The target is the crossover junction endodeoxyribonuclease RuvC from Chlorobaculum parvum.

Target sequence: MIVLGVDPGSRKTGYGVIAEAEGRLSVLGCGLIRPAASGTLHERIGQLCSGLEEVIANMKPEAVALETAFVGRNVRSALILGQVRGAVLATVIKLGLPVREYAPREIKLAVTGTGAARKEQVASMLPRLLGLEEAPKPLDVTDALGIAYCDLSRGASLTGHCGMTGSGKSRSKGWAAFVDAHPELLA

Starting nanobody, numbered sequentially along the chain: EVQLLESGGGLVQPGGSLRLSCAASGRGFPKFTLAWFRQAPGKERELVSEINPGGSTYYADSVKGRFTISRDNSKNTLYLQMNSLKPEDTAVYYCNARLKGGLIDWSYWGQGTLVTVSS

The two are predicted to dock like this:
């Protein structure tokens, strides 16, 4: 199973591609899509969509994962993110790929074992779980990989309904996934 | 669509040598900046050595003088010659290929190969 995680933004969009096979996770690729800084918002959204199409064509994911509602920002930032997010969704759906969405708490729970984790805790855990680049900057890439990781840790056909609520057992998947992704470290 | 596959890891005694290889599939290999990273248990992945398209190299201080990075563009292969190995060199070693400067920053990773240095 190959999943593309996307962390949308009009100036920088993070992407991360993770493969799962026989319970083992591996990062196939990651990076940023950076529209031209001099472009209008609409031009940047267009470039973002073109870049996303190229990432999908290159990495051949079977599904795309996104984070759900972005809250606690001013109205202008929220509207811009809404436009960017809507464009991402449209692009993915037109390419014929399923989209799955996760709340911030679900992603935090999958990575750290607690839905109350801070972004810094997620950022510190995730590299060890996936073998990311040492530099946690840009966090956009780390966030995109965290979204993809969350999707793969939920890997059951029963999305959203089965065991996601009221269970702390997702914490153990983080460590299990790390061990499975790096079996040679146990020898 | 670039895929990277490492090989050549194994168990070796302190003071020994290993040569890691990373075979790349796909096109554009000569244009990539290529690197070896390593990750010891419980630690963050760290840069070991890097070689750019022009042939310039970088080595982390901990491996300088002991490790040699090279590339063979005709075989789409990256190498790491590791000499005078120490227990501290024990890690999973990852191949990385990067291309920046356009609309998309690309970073591709291999699955890793384990190097264990112990008696």
């Amino acid at each position: 199973m190959i999943v593309l995680g996307v962390d949308p933004g009009s100036r920088k969009t993070g992407y991360g591609v993770i493969a799962e096979a026989e319970g083992r996770l591996s990062v196939l690729g990651c990076g940023l899509i950076r529209p031209a800084a001099s472009g209008t918002l609409h031009e940047r959204i267009g470039q973002l969509c073109s870049g996303l199409e190229e990432v999908i064509a290159n990495m051949k994911p079977e599904a795309v994962a996104l984070e759900t509602a972005f809250v606690g920002r001013n109205v202008r930032s929220a509207l811009i993110l809404g436009q960017v997010r809507g464009a991402v969704l449209a692009t993915v759906i037109k390419l014929g790929l399923p989209v799955r969405e996760y709340a911030p708490r679900e992603i935090k729970l999958a990575v750290t074992g607690t839905g109350a984790a801070r972004k810094e805790q997620v950022a510190s855990m995730l590299p060890r779980l996936l073998g990311l680049e040492e530099a946690p900057k840009p966090l956009d890439v780390t966030d995109a990989l965290g979204i993809a990781y969350c999707d793969l840790s939920r890997g059951a056909s029963l999305t959203g309904h089965c065991g996601m609520t009221g269970s702390g057992k997702s914490r153990s998947k983080g460590w299990a996934a790390f061990v499975d992704a790096h079996p040679e470290l146990l020898a | 669509e670039v895929q990277l596959l490492e090989s050549g890891g194994g168990l070796v005694q302190p003071g020994g040598s290993l040569r890691l290889s990373c075979a790349a599939s796909g096109r554009g290999f000569p244009k990539f900046t290529l690197a070896w990273f390593r990750q010891a248990p419980g630690k963050e992945r760290e840069l070991v050595s890097e070689i750019n398209p022009g042939g310039s190299t970088y080595y982390a201080d901990s491996v300088k003088g002991r490790f040699t990075i090279s590339r063979d563009n005709s075989k789409n292969t990256l190498y790491l010659q590791m000499n005078s190995l120490k227990p501290e060199d024990t890690a999973v070693y990852y191949c990385n290929a990067r291309l920046k400067g356009g609309l998309i920053d690309w970073s591709y990773w291999g699955q890793g190969t384990l190097v264990t240095v112990s008696s």

Every structure and outcome here is a computed prediction, not a laboratory measurement.

What does S107→N do? In the starting design, our first parent, this CDR3 serine rests against target C30, and their backbones share a hydrogen bond.

Result: Predicted affinity is higher, and the mutant becomes the parent. Asparagine keeps both contacts, so the gain has no obvious local cause. Elsewhere, binder W109 picks up target V27, while binder R45 loses target L132.

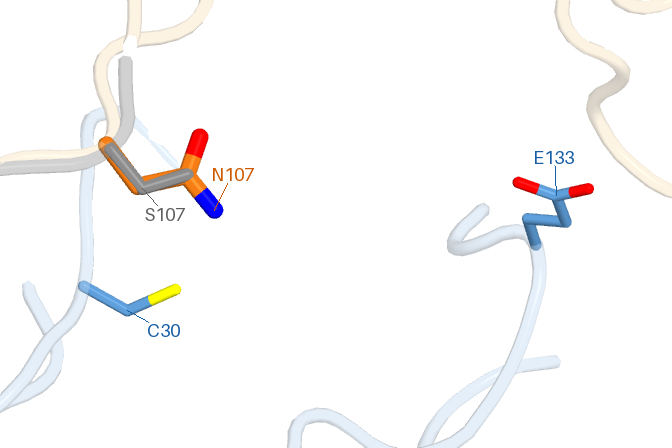
S107→N beside target C30 and E133, with the old side chain in gray, the new one in orange and target residues in blue. Dashes in these pictures mark polar contacts in a single prediction; the text goes by what most predictions agree on, which may be fewer bonds.

How does I104→T fare? This CDR3 isoleucine nestles against target Y15 and the helix residues G51, E54 and V55.

Result: The mutant scores below the parent. Of those partners, threonine keeps only Y15, probably because it is too short and polar to cover the helix surface.

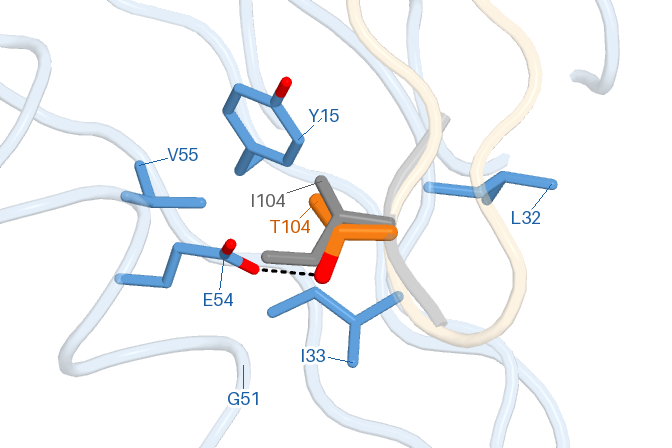
I104→T among target Y15, L32, I33, G51, E54 and V55.

What about L34→F in CDR1 together with G54→K in CDR2? Neither original residue makes lasting contact with the target.

Result: Computed binding is about the same, and the parent stays. Neither replacement engages the target, and a salt bridge from binder E44 to target R128 disappears at no apparent net cost.

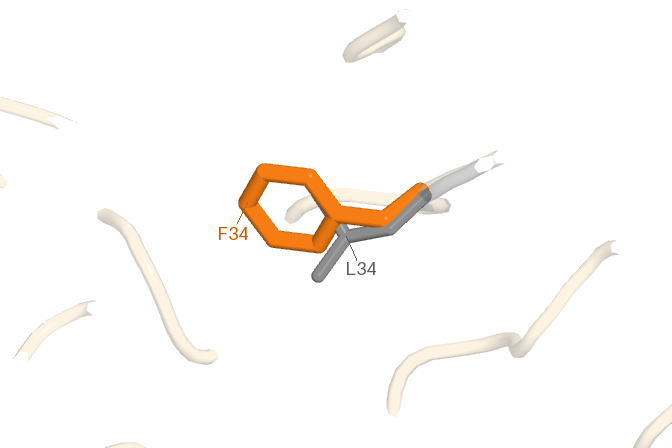
L34→F, with no target residue near enough to show.

And if G54→K is paired with L99→R? Although binder L99 belongs to CDR3, it too lacks a consistent target partner.

Result: Predicted affinity is essentially unchanged, so the pair is not kept. Neither added positive charge finds a steady contact, which may explain the indifference.

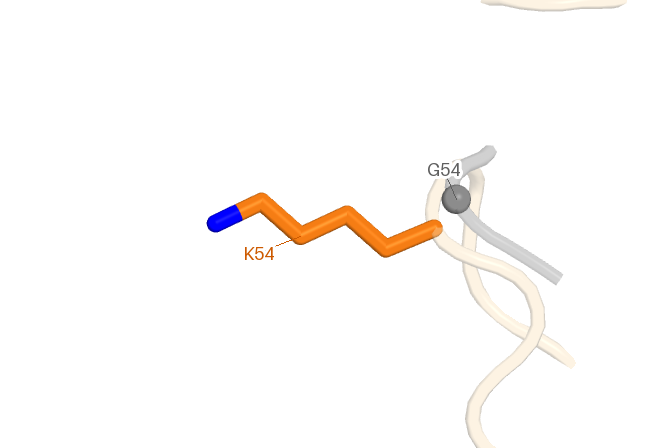
G54→K, with no target residue close enough to appear.

What happens with I104→R? This puts a long, charged side chain where isoleucine meets target Y15, G51, E54 and V55.

Result: Computed binding goes down sharply, and the nanobody can no longer be placed reliably on the target. Taken with the threonine mutant, this suggests that the site favors a hydrophobic side chain of about isoleucine's size.

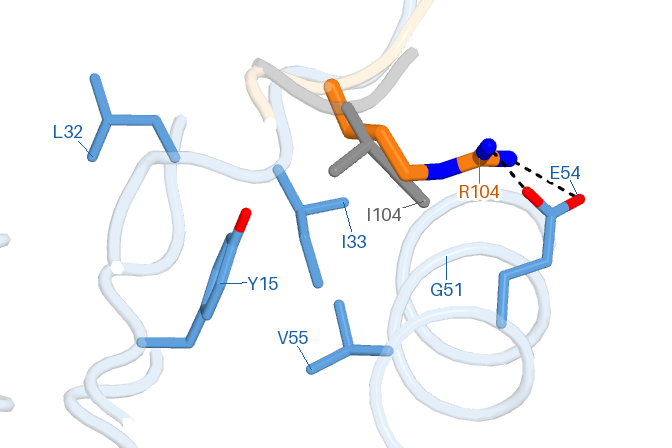
I104→R with target Y15, L32, I33, G51, E54 and V55.

How do two phenylalanines in CDR3, W106→F and N107→F, compare with the parent? The tryptophan lies across target E54, V55, N58 and M59, while the asparagine pairs with target C30.

Result: This mutant scores far below the parent and has no dependable bound structure. A smaller ring at 106 may cover too little of the helix, or a bulky one at 107 may crowd the strand, but the two effects cannot be separated.

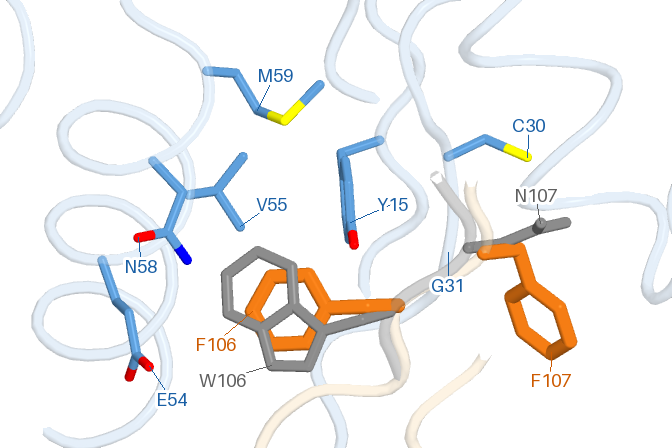
W106→F and N107→F with target Y15, C30, G31, E54, V55, N58 and M59.

What follows from L103→E plus W106→L? In CDR3, L103 touches target I33 and Q47 and forms a backbone hydrogen bond with target R34. W106 covers the target helix at E54, V55, N58 and M59.

Result: Predicted affinity is much lower, and the binding geometry is uncertain. Adding charge at one hydrophobic contact and shrinking another could both contribute.

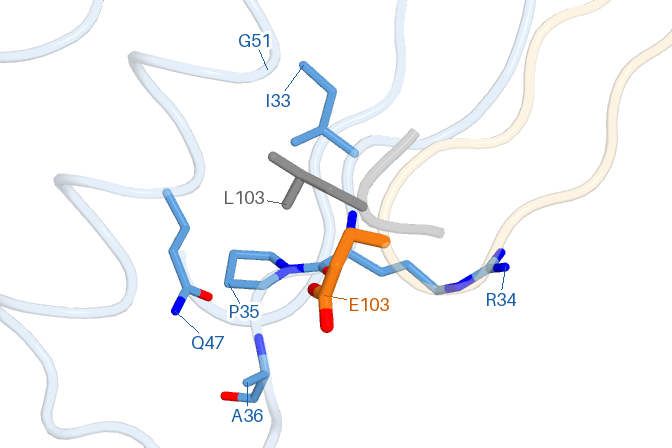
L103→E near target I33, R34, P35, A36, Q47 and G51.

What does W106→N do on its own? A small amide replaces the broad ring that spans target E54, V55, N58 and M59.

Result: Computed binding goes down steeply, with no convincing placement of the nanobody. Here the loss traces to position 106 alone, likely because asparagine cannot supply tryptophan's large nonpolar surface.

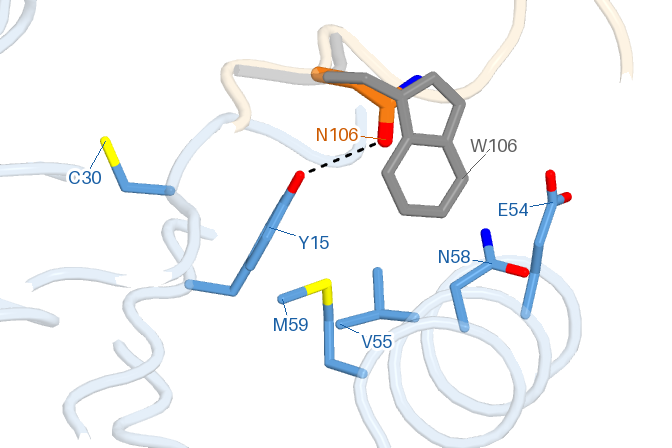
W106→N beside target Y15, C30, E54, V55, N58 and M59.

Does L103→V make a difference? Valine is one carbon smaller than the leucine that reaches target I33 and Q47.

Result: It scores below the parent. The backbone bond to target R34 survives, but both packing contacts vanish, suggesting that reach matters as well as hydrophobicity. A contact gained between binder E1 and target N58 does not appear to compensate.

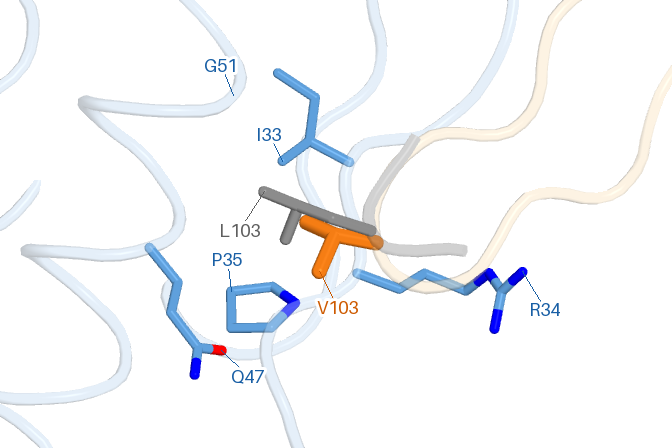
L103→V with target I33, R34, P35, Q47 and G51.

How does the interface respond to D105→W? This CDR3 aspartate forms a salt bridge with target R34, while its backbone hydrogen-bonds to target Y15 and L32.

Result: Predicted affinity is far lower. Tryptophan preserves the backbone bonds and leans against target L32 and R34, but the salt bridge is gone. Extra packing seems a poor substitute for the charge pair.

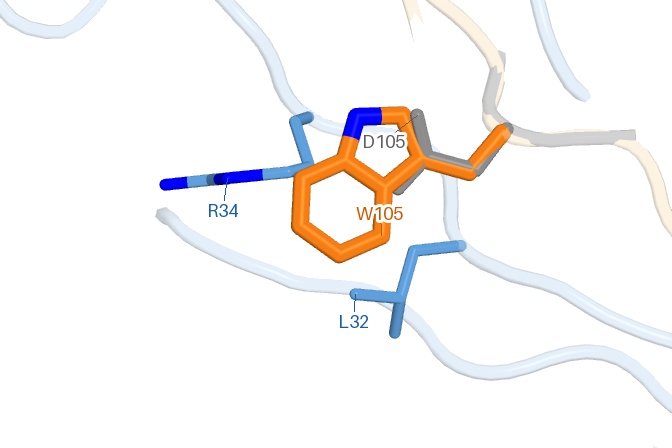
D105→W next to target L32 and R34.

What about two conservative mutations, D105→E and W106→F? The first lengthens the acid that pairs with target R34, and the second shrinks the ring on target E54, V55, N58 and M59.

Result: The pair scores far below the parent. Glutamate keeps the salt bridge and backbone bonds and adds packing against target L32 and R34, while phenylalanine only grazes target Y15, C30, E54 and N58. Lost helix coverage is the likelier cause, though neither mutation is tested alone.

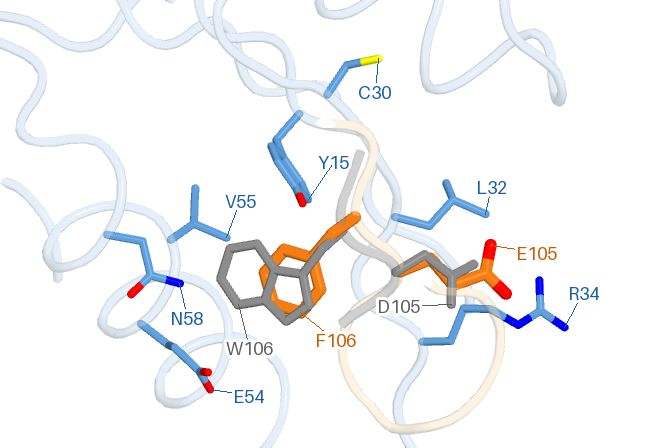
D105→E and W106→F among target Y15, C30, L32, R34, E54, V55 and N58.

What comes of combining G28→A in CDR1 with L99→R in CDR3? Neither binder position has a stable contact with the target.

Result: Computed binding goes up, and both mutations join S107→N in the new parent. Neither new side chain settles on the target, but binder V2 now sits against target N58. Since L99→R made no evident difference alongside G54→K, alanine may be helping by stiffening CDR1, although no mutant isolates it.

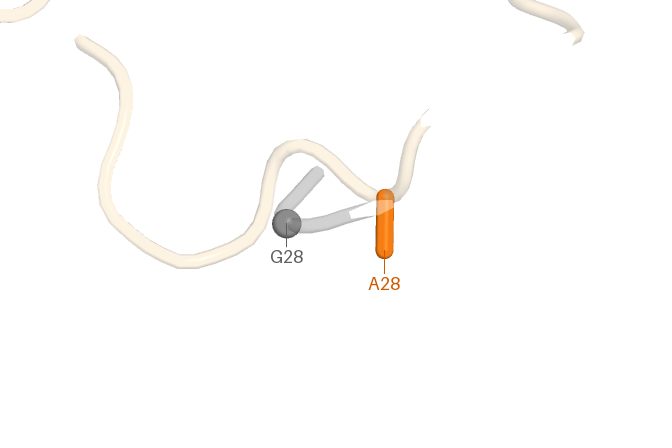
G28→A, with no target residue within drawing range.

Where do G101→Y and N107→A take this parent? In CDR3, the glycine just brushes target R34, and the asparagine packs and pairs backbones with target C30.

Result: Predicted affinity is much lower. Tyrosine finds no lasting partner, while alanine retains the C30 contacts. At the binder's N-terminus, E1 loses target K60, and V2 loses both its packing and its backbone bond with target N58. Replacing glycine may distort the loop, but either mutation could be responsible.

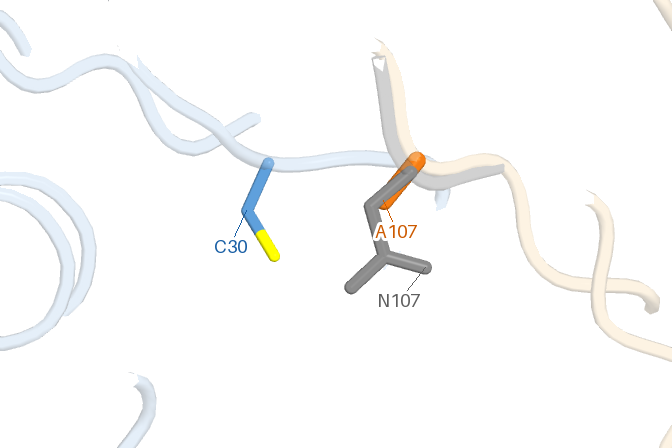
N107→A beside target C30.

What is the effect of removing a hydroxyl with Y108→F? This CDR3 tyrosine hydrogen-bonds to target N58 and rests on target M59.

Result: The mutant scores above the parent and replaces it. Phenylalanine keeps the M59 contact and gives up the hydrogen bond, while binder R27 gains one to target N58. The ring may be all this position needs, with N58 satisfied by another partner.

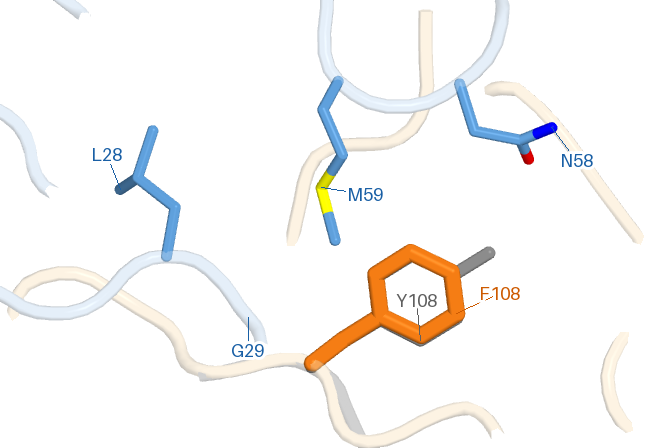
Y108→F with target L28, G29, N58 and M59.

How does N107→D compare? Aspartate has nearly the same shape as the asparagine paired with target C30, but carries a negative charge.

Result: Computed binding goes down, so asparagine stays. The C30 contacts persist. Binder W109 loses its packing against target L28, while binder R45 and W106 gain contacts with target E133 and Y15, respectively. The charge may be unwelcome near target E133, though the contacts do not settle the cause.

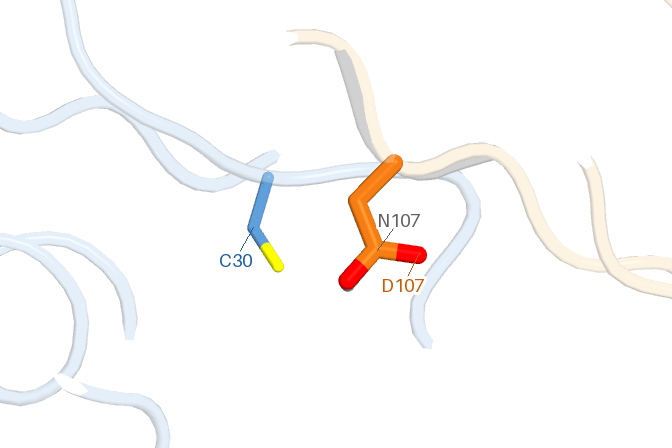
N107→D next to target C30.

The best design of the series carries G28→A, L99→R, S107→N and Y108→F. Its predicted affinity is far higher than that of the starting design, and its interface is modelled with confidence.

Final sequence: EVQLLESGGGLVQPGGSLRLSCAASGRAFPKFTLAWFRQAPGKERELVSEINPGGSTYYADSVKGRFTISRDNSKNTLYLQMNSLKPEDTAVYYCNARRKGGLIDWNFWGQGTLVTVSS

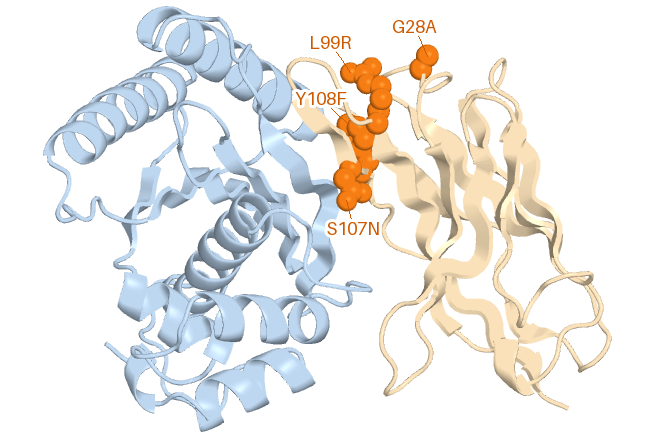
The whole final complex, with the target in pale blue, the binder in pale orange and side chains that differ from the start as orange spheres.

For this target, the predictions favor a binder whose CDR3 residues 103 to 108 pair backbones with target C30, L32 and R34 while laying hydrophobic side chains on the neighboring helix. Among the residues tried, that means leucine's reach at 103, isoleucine's nonpolar bulk at 104 and tryptophan's broad ring at 106. They also favor aspartate at 105 to meet target R34, asparagine over serine or aspartate at 107, and phenylalanine at 108 against target M59. The binder's framework extends the interface, with V2 on target N58, R45 on target G131 and L132, and W109 on target V27 and L28.

The modelled results argue against shortening 103, putting polar or charged residues at 104, shrinking 106, or trading the salt bridge at 105 for bulk. Binder G101 is prudently left alone, although its replacement is tested only in a pair. Binder positions 34, 54 and 99, which make no steady contact, appear more tolerant of change.